# Designing a minibinder for a Bacteroidota viral A-type inclusion protein

Target, viral A-type inclusion protein from Bacteroidota: MFGLVACQGPSSPSDPSAGQVKGQPLSAEDSLYRQVMDIHDEVMPKMGKIRGAQQQAQQRLDSLATQAGSANKASRRQLEQLISDLNYADFAMDKWMIEFNIDSAKDNKALRMQYLQDELQKVQQVKAAILGSLASADSLIRR

Starting binder: QDFLEEIRKVIKILEKFEFGGKKIPPFYYSLFRILKRIEEAEENGEDEEVLEEIEDSLEALYYWAVRRGNFELIEIIAEIFEILFKKR

Computed backbone of the complex, before any changes:
């Protein structure tokens, strides 16, 4: 079994001009890069939902804060926690996109593979934060 | 088709943007994949749910580009939105 052919993500296989075997098969590191990007692209569409949930949770929290009394204290606390979780999910995606370095350890294949495996784990954690905070929002805000 | 021709022009611009034969960085790679999904949806007939997901992805990436002050991405994504509005 030869090494992997070009693994440039779903959009690249649909490019008919991309017969890009330039004397070497596509490395396993390019396949791992594709896996990382597939997770990123799976959850990117949900970032608008994160922003919407942040706004809705804040608006409800502000409304409860103008109502006197301690009767809504538990609800305000739950909304504060939800806002914190949504903020973290947004921050985690932003941080990952800024810090991911496509050229990291480019001259050392073992270090490159380790880097990409570490980044795969990180982006999976970003996905978990996004999906978890949205599930909490659905439970608390949308019921 | 004017719509597909316009989308393909943006795809070609992205292919040449800062890459010079290098792999596409994550945020440009996501945009490139969105454009390819738009092209595929038009060629195969769109599903309303697929179009909503595509637009959600574009809006998310646009917001990120604005937050980072990435003016090149802002301009490219704004052009894509203009093309989409013309189709409607």
């Amino acid at each position: 079994m030869f090494g992997l052919v070009a693994c440039q993500g779903p959009s690249s296989p649909s490019d008919p001009s991309a017969g890009q075997v330039k004397g070497q098969p596509l490395s396993a590191e390019d396949s791992l890069y594709r896996q990382v990007m597939d997770i990123h692209d799976e959850v990117m569409p949900k970032m608008g939902k994160i922003r919407g949930a942040q706004q809705q949770a804040q608006q409800r929290l502000d409304s409860l804060a103008t109502q006197a009394g301690s009767a809504n204290k538990a609800s305000r606390r739950q909304l504060e926690q939800l806002i914190s979780d949504l903020n973290y999910a947004d921050f985690a995606m932003d941080k990952w996109m800024i810090e991911f370095n496509i050229d990291s350890a480019k001259d050392n294949k073992a270090l490159r593979m380790q880097y990409l495996q570490d980044e795969l784990q990180k982006v999976q954690q970003v996905k978990a934060a996004i999906l978890g905070s949205l599930a909490s929002a659905d439970s608390l805000i949308r019921r | 088709q004017d719509f597909l021709e316009e989308i393909r022009k943006v795809i070609k611009i992205l292919e040449k943007f800062e890459f010079g034969g290098k792999k596409i960085p994550p945020f440009y790679y996501s945009l490139f994949r969105i454009l390819k999904r738009i092209e595929e949806a038009e060629e195969n007939g769109e599903d309303e749910e697929v179009l909503e997901e595509i637009e959600d992805s574009l809006e998310a990436l646009y917001y990120w580009a604005v937050r980072r002050g990435n003016f090149e991405l802002i301009e490219i994504i704004a052009e894509i939105f203009e093309i989409l509005f013309k189709k409607r």

The structures and binding effects described here may be plausible, but all are computed rather than measured.

## 1. E53A

Problem: The starting binder is the first template, the best design so far. What does E53A do in its helix 3?

Solution: Predicted binding is essentially unchanged, and the template stays. Glutamate only grazes target P45, as does alanine, so the acid probably contributes little. The binder shifts, losing contacts from its P26 and S30 at no evident cost.

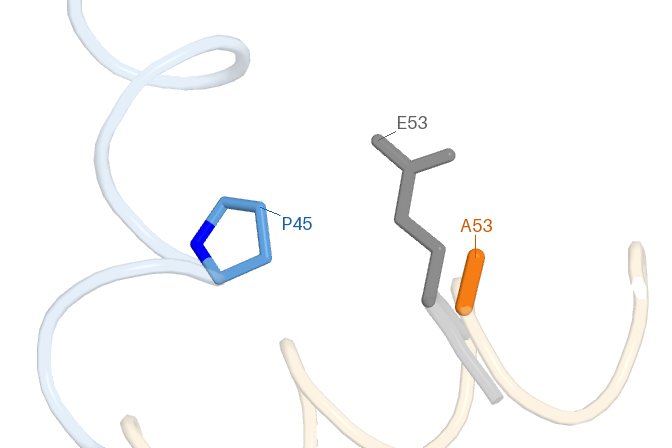
E53A beside target P45, with the old side chain gray, the new one orange and target residues blue. Only one of the repeated predictions is pictured each time, with dashes for its possible hydrogen bonds; the text goes by what most predictions agree on, which may be fewer bonds.

## 2. R33A/W64L

Problem: How does the binder fare with R33A/W64L, in helices 2 and 3?

Solution: The mutant underperforms in silico and is dropped. In the template, R33 forms salt bridges with target D38 and D41, while W64 hydrogen-bonds to target D94 and lies against M97. Neither replacement can make those polar bonds, and the mutant cannot be placed reliably on the target. Either change could be responsible.

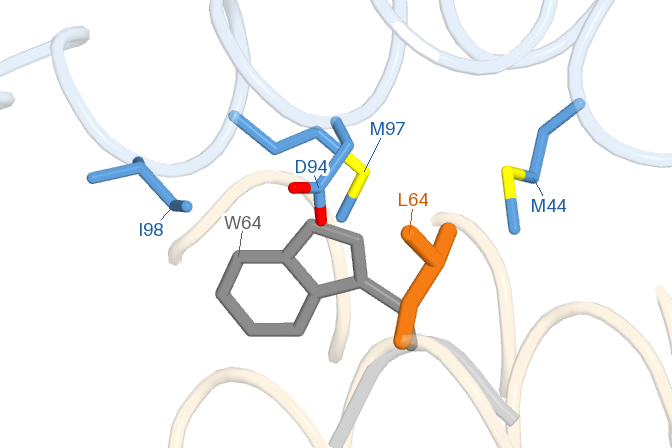
W64L with target M44, D94, M97 and I98.

## 3. E15Y/R68Q

Problem: What follows from E15Y/R68Q, in helices 1 and 3?

Solution: Predicted binding is reduced, so the template stands. Binder E15 has no lasting contact, whereas R68 pairs with target D94 and rests on I98. Losing that positive charge is a plausible cause, but the mutant's binding mode is uncertain and neither change is tested alone.

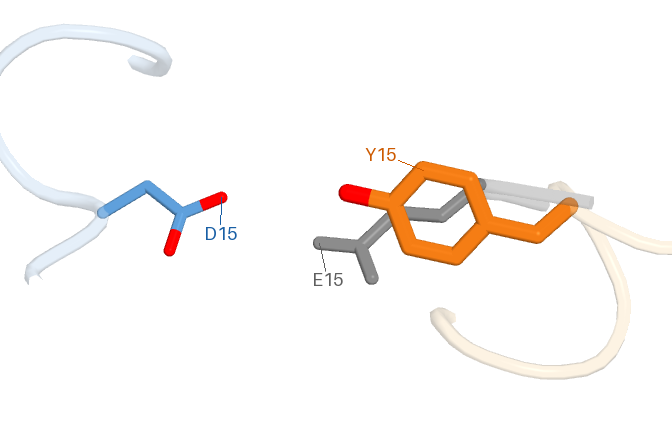
E15Y near target D15, with the mutant laid onto the earlier design's pose.

## 4. I13R

Problem: What is the effect of I13R in helix 1?

Solution: This mutant is predicted to bind more tightly and becomes the template. Neither isoleucine nor arginine keeps contact with the target. The binder repositions, bringing its D56 against target P45 while P26 and S30 lose contacts. None of this clearly explains the gain.

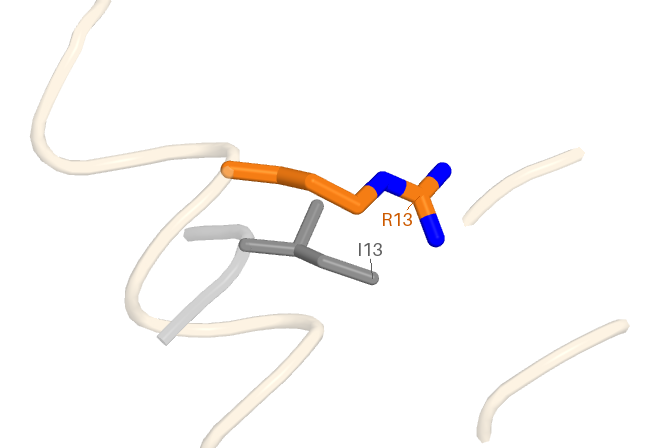
I13R, with no target residue close enough to be drawn.

## 5. F19L/R33L

Problem: How does F19L/R33L, in a loop and helix 2, compare with the template?

Solution: It is expected to be a weaker binder and is set aside. Binder F19 has no stable contact here, but R33 bridges to target D15 and D41 and leans on M37. Leucine cannot form salt bridges, yet with paired changes and no dependable docked structure, the cause remains open.

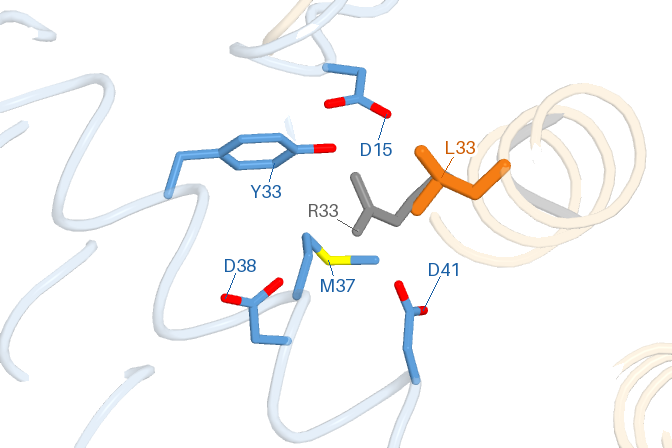
R33L laid onto the earlier design's pose, with target D15, Y33, M37, D38 and D41.

## 6. Y29F/L61K

Problem: What happens with Y29F/L61K, in helices 2 and 3?

Solution: The pair is predicted to weaken binding and is not kept. As the binder shifts, its ring at 29 keeps target M37 but trades I102 for Y33. L61 only brushes target M44 and M97, whereas lysine packs against M44 and hydrogen-bonds to H40. A charge among methionines may cost more than that bond repays, though the lost tyrosine hydroxyl could also matter.

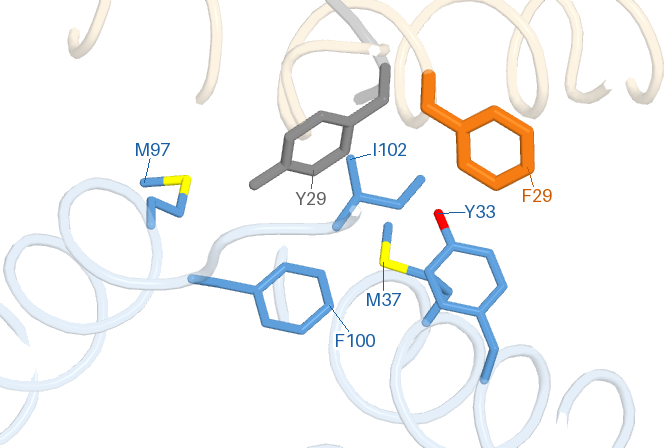
Y29F with target Y33, M37, M97, F100 and I102.

## 7. F19L/F27L

Problem: What does F19L/F27L do, replacing rings in the loop and helix 2?

Solution: The mutant underperforms in silico, leaving the template in place. Binder F27 normally rests on target M97, while F19 has no regular partner. Leucine may cover the methionine less well, but no trustworthy complex emerges to show this. F19L also appears in mutant 5 and could contribute to both losses.

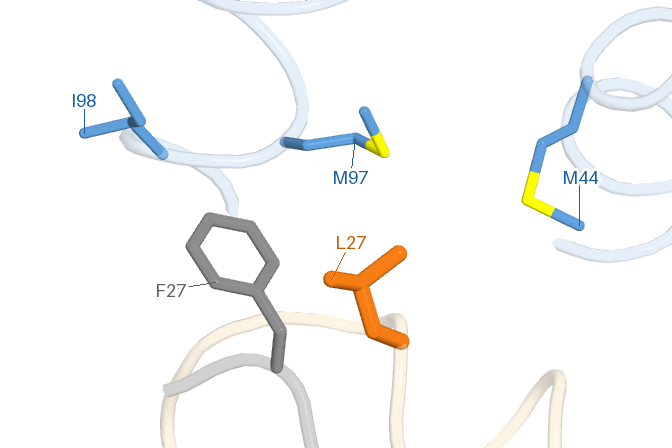
F27L with target M44, M97 and I98.

## 8. S57Y

Problem: How does S57Y in helix 3 affect the binder?

Solution: It is predicted to strengthen binding greatly, and the mutant becomes the template. Serine touches only target P45. Tyrosine packs against D41, M44 and P45 and hydrogen-bonds to H40 and D41. A large ring with a polar tip appears to suit this partly greasy, partly polar patch. In the adjusted pose, binder S30 also regains its bond to target D41.

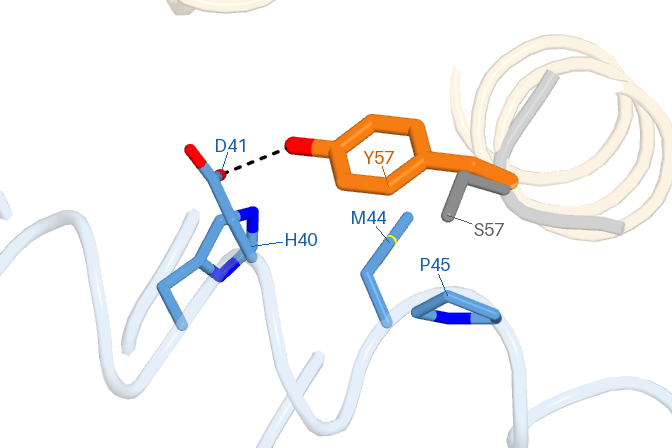
S57Y with target H40, D41, M44 and P45.

## 9. R33E

Problem: What does the charge reversal R33E do in helix 2?

Solution: Predicted binding is about the same, and the template keeps R33. Arginine pairs with target D38 and D41; glutamate, after the binder shifts, pairs with target R34. With both charges available nearby, one salt bridge can apparently replace another. Arginine is therefore not essential in this template, which cautions against blaming position 33 alone for mutants 2 and 5.

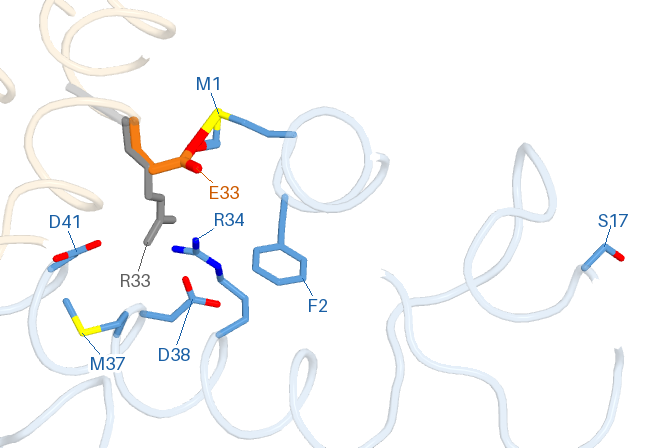
R33E with target M1, F2, S17, R34, M37, D38 and D41.

## 10. P26F/F32G

Problem: What comes of P26F/F32G, both in helix 2?

Solution: The mutant outperforms the template in silico and replaces it. Proline has no persistent contact, but F26 nestles among target M37, H40, W96, M97 and F100, a largely hydrophobic site suited to an aromatic ring. Position 32 stays off the interface. The pose moves: binder F19 meets target I98, K22 bonds to the target backbone, and Y57 leaves D41. The new packing could explain the gain, but the two changes are not separated.

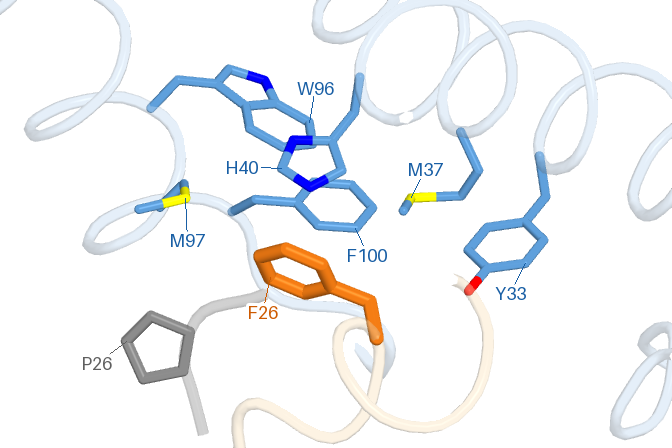
P26F with target Y33, M37, H40, W96, M97 and F100, the old binder laid onto the new pose.

## 11. R67K

Problem: What is the effect of R67K in helix 3?

Solution: Predicted binding is effectively unchanged, so R67 remains. Lysine preserves the salt bridge to target D90, suggesting that either positive side chain serves here.

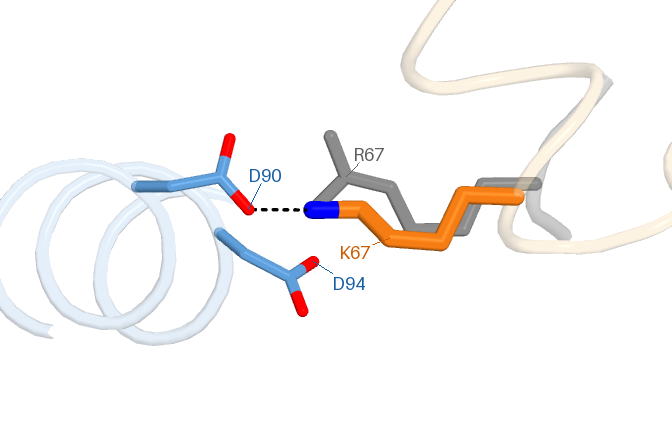
R67K with target D90 and D94.

## 12. S30E

Problem: How does the binder respond to S30E in helix 2?

Solution: It is predicted to bind more weakly, and the change is discarded. Serine hydrogen-bonds to target D41, whereas glutamate puts a negative charge beside that acid, probably repelling it. The binder moves and finds other contacts, but its F19 leaves target I98 and its K22 loses backbone bonds to I98 and E99.

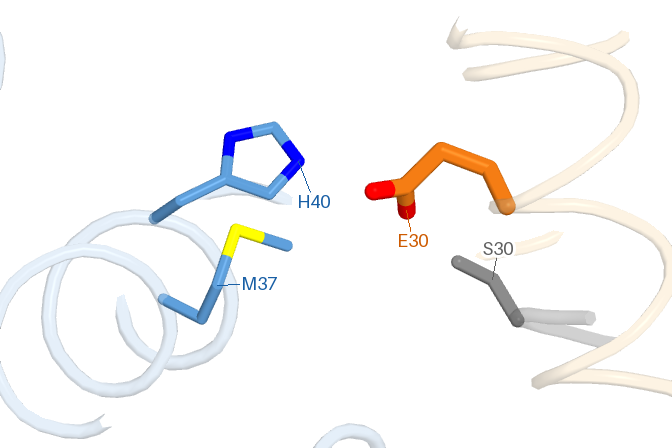
S30E with target M37 and H40, the old binder laid onto the new pose.

## 13. L35A

Problem: What does L35A do in helix 2?

Solution: Predicted binding is reduced, and L35 is retained. Neither side chain engages the target, yet the pose changes. Despite gains elsewhere, binder F19, P25 and F27 lose their packing on target I98, I102 and M97, respectively. Leucine may support the fold that presents these residues.

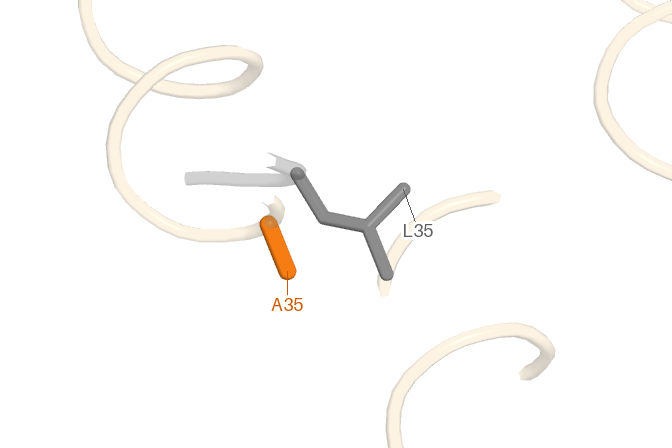
L35A, with no target residue near enough to be drawn.

## 14. R8H

Problem: How does R8H in helix 1 compare with the template?

Solution: The mutant is expected to be a weaker binder and is passed over. Position 8 has no consistent contact either way. The binder slides, restoring Y57's contact with target D41 but loosening F19 and K22 from target I98 and E99. The contacts do not reveal why.

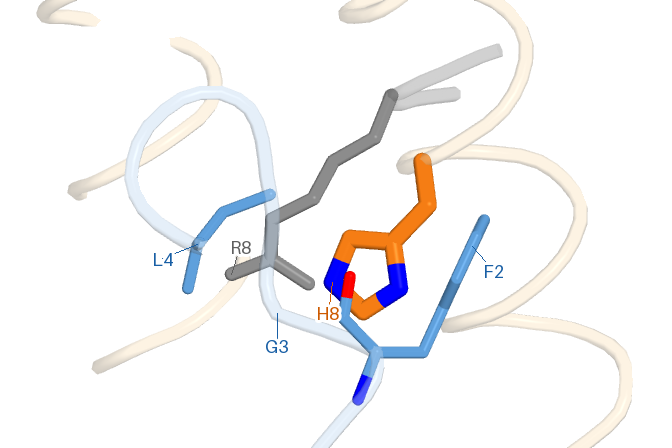
R8H with target F2, G3 and L4, the old binder laid onto the new pose.

## 15. Y28G

Problem: What follows from Y28G in helix 2?

Solution: The change is predicted to weaken binding, so Y28 stays. Neither residue holds on to the target. Binder Y29 and R33 gain contacts, but F19 loses target I98 and K22 loses bonds to E99 and F100. Removing the ring may deprive the binder's nearby loop of support.

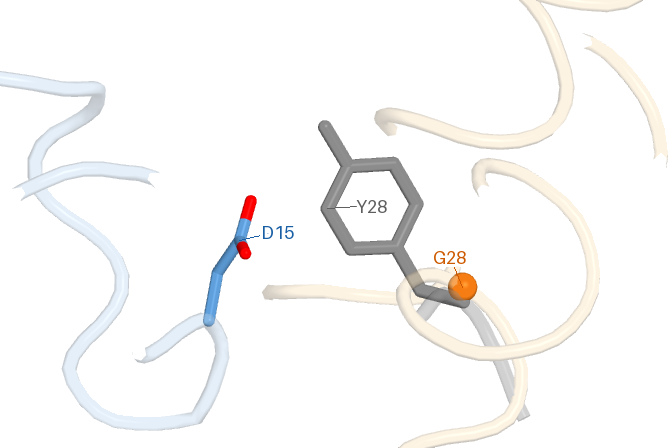
Y28G with target D15.

## 16. K22V

Problem: What is the effect of K22V, in the loop before helix 2?

Solution: The mutant is predicted to bind far more weakly and is not adopted. Lysine hydrogen-bonds to the backbone of target I98, E99 and F100 and lies against N101. Its amine probably caps the carbonyls exposed where the target helix ends. Short, nonpolar valine keeps none of these contacts, and binder F19 and P25 lose their packing too.

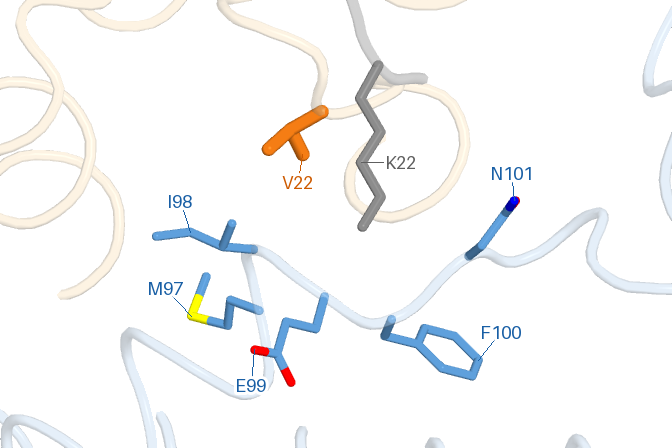
K22V with target M97, I98, E99, F100 and N101.

## 17. D56N

Problem: What does D56N do in helix 3?

Solution: Predicted binding is much the same, and the template keeps D56. The similarly shaped aspartate and asparagine both rest on target P45, so charge seems unimportant here.

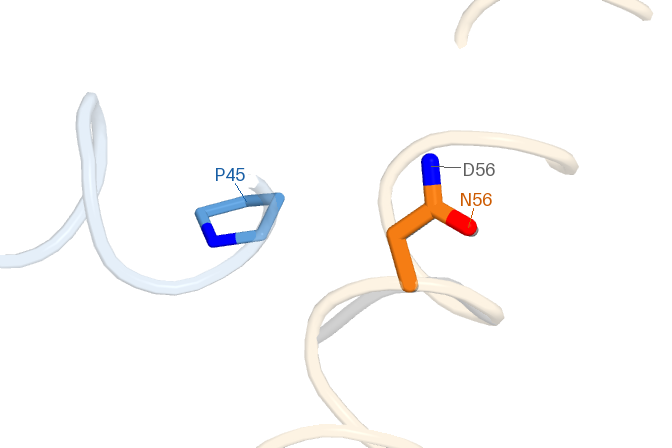
D56N beside target P45.

## What the target wants from a binder

The best design, I13R/P26F/F32G/S57Y, is predicted to bind far more tightly than the starting binder, with a confidently modelled interface.

Final binder: QDFLEEIRKVIKRLEKFEFGGKKIPFFYYSLGRILKRIEEAEENGEDEEVLEEIEDYLEALYYWAVRRGNFELIEIIAEIFEILFKKR

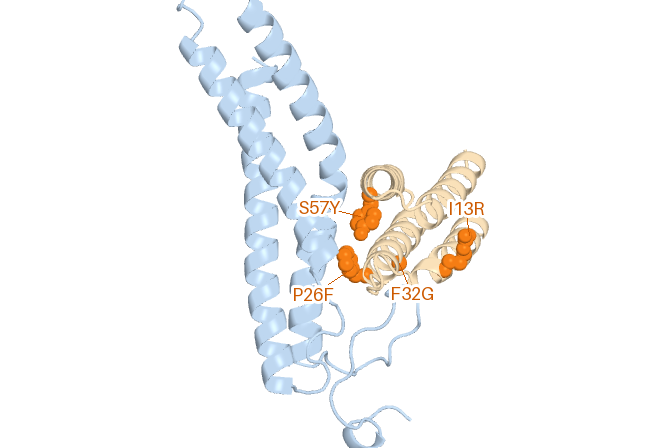
The whole final complex, with the target pale blue, the binder pale orange and side chains that differ from the start as orange spheres.

The predictions favor aromatic side chains against the target's methionine-rich face. Binder Y57, the clearest single gain, covers target M44 and P45 and bonds to H40. F26, introduced together with G32, sits among target M37, W96, M97 and F100. Binder F19, F27, L61 and W64 extend the packing across target M44, M97 and I98, though none is tested alone.

Around this patch, the predictions favor a long hydrogen-bond donor at binder 22 for the backbone of target I98 to F100, and a small, neutral polar residue at 30 facing D41. Positive side chains at 67 and 68 match target D90 and D94. Binder positions 33, 53 and 56 tolerate the single changes tried.

The predictions argue against an acid at 30, a short hydrophobic residue at 22, and trimming Y28 or L35. They also prefer arginine at 8 and 13, so even positions without steady target contact cannot be assumed free to vary.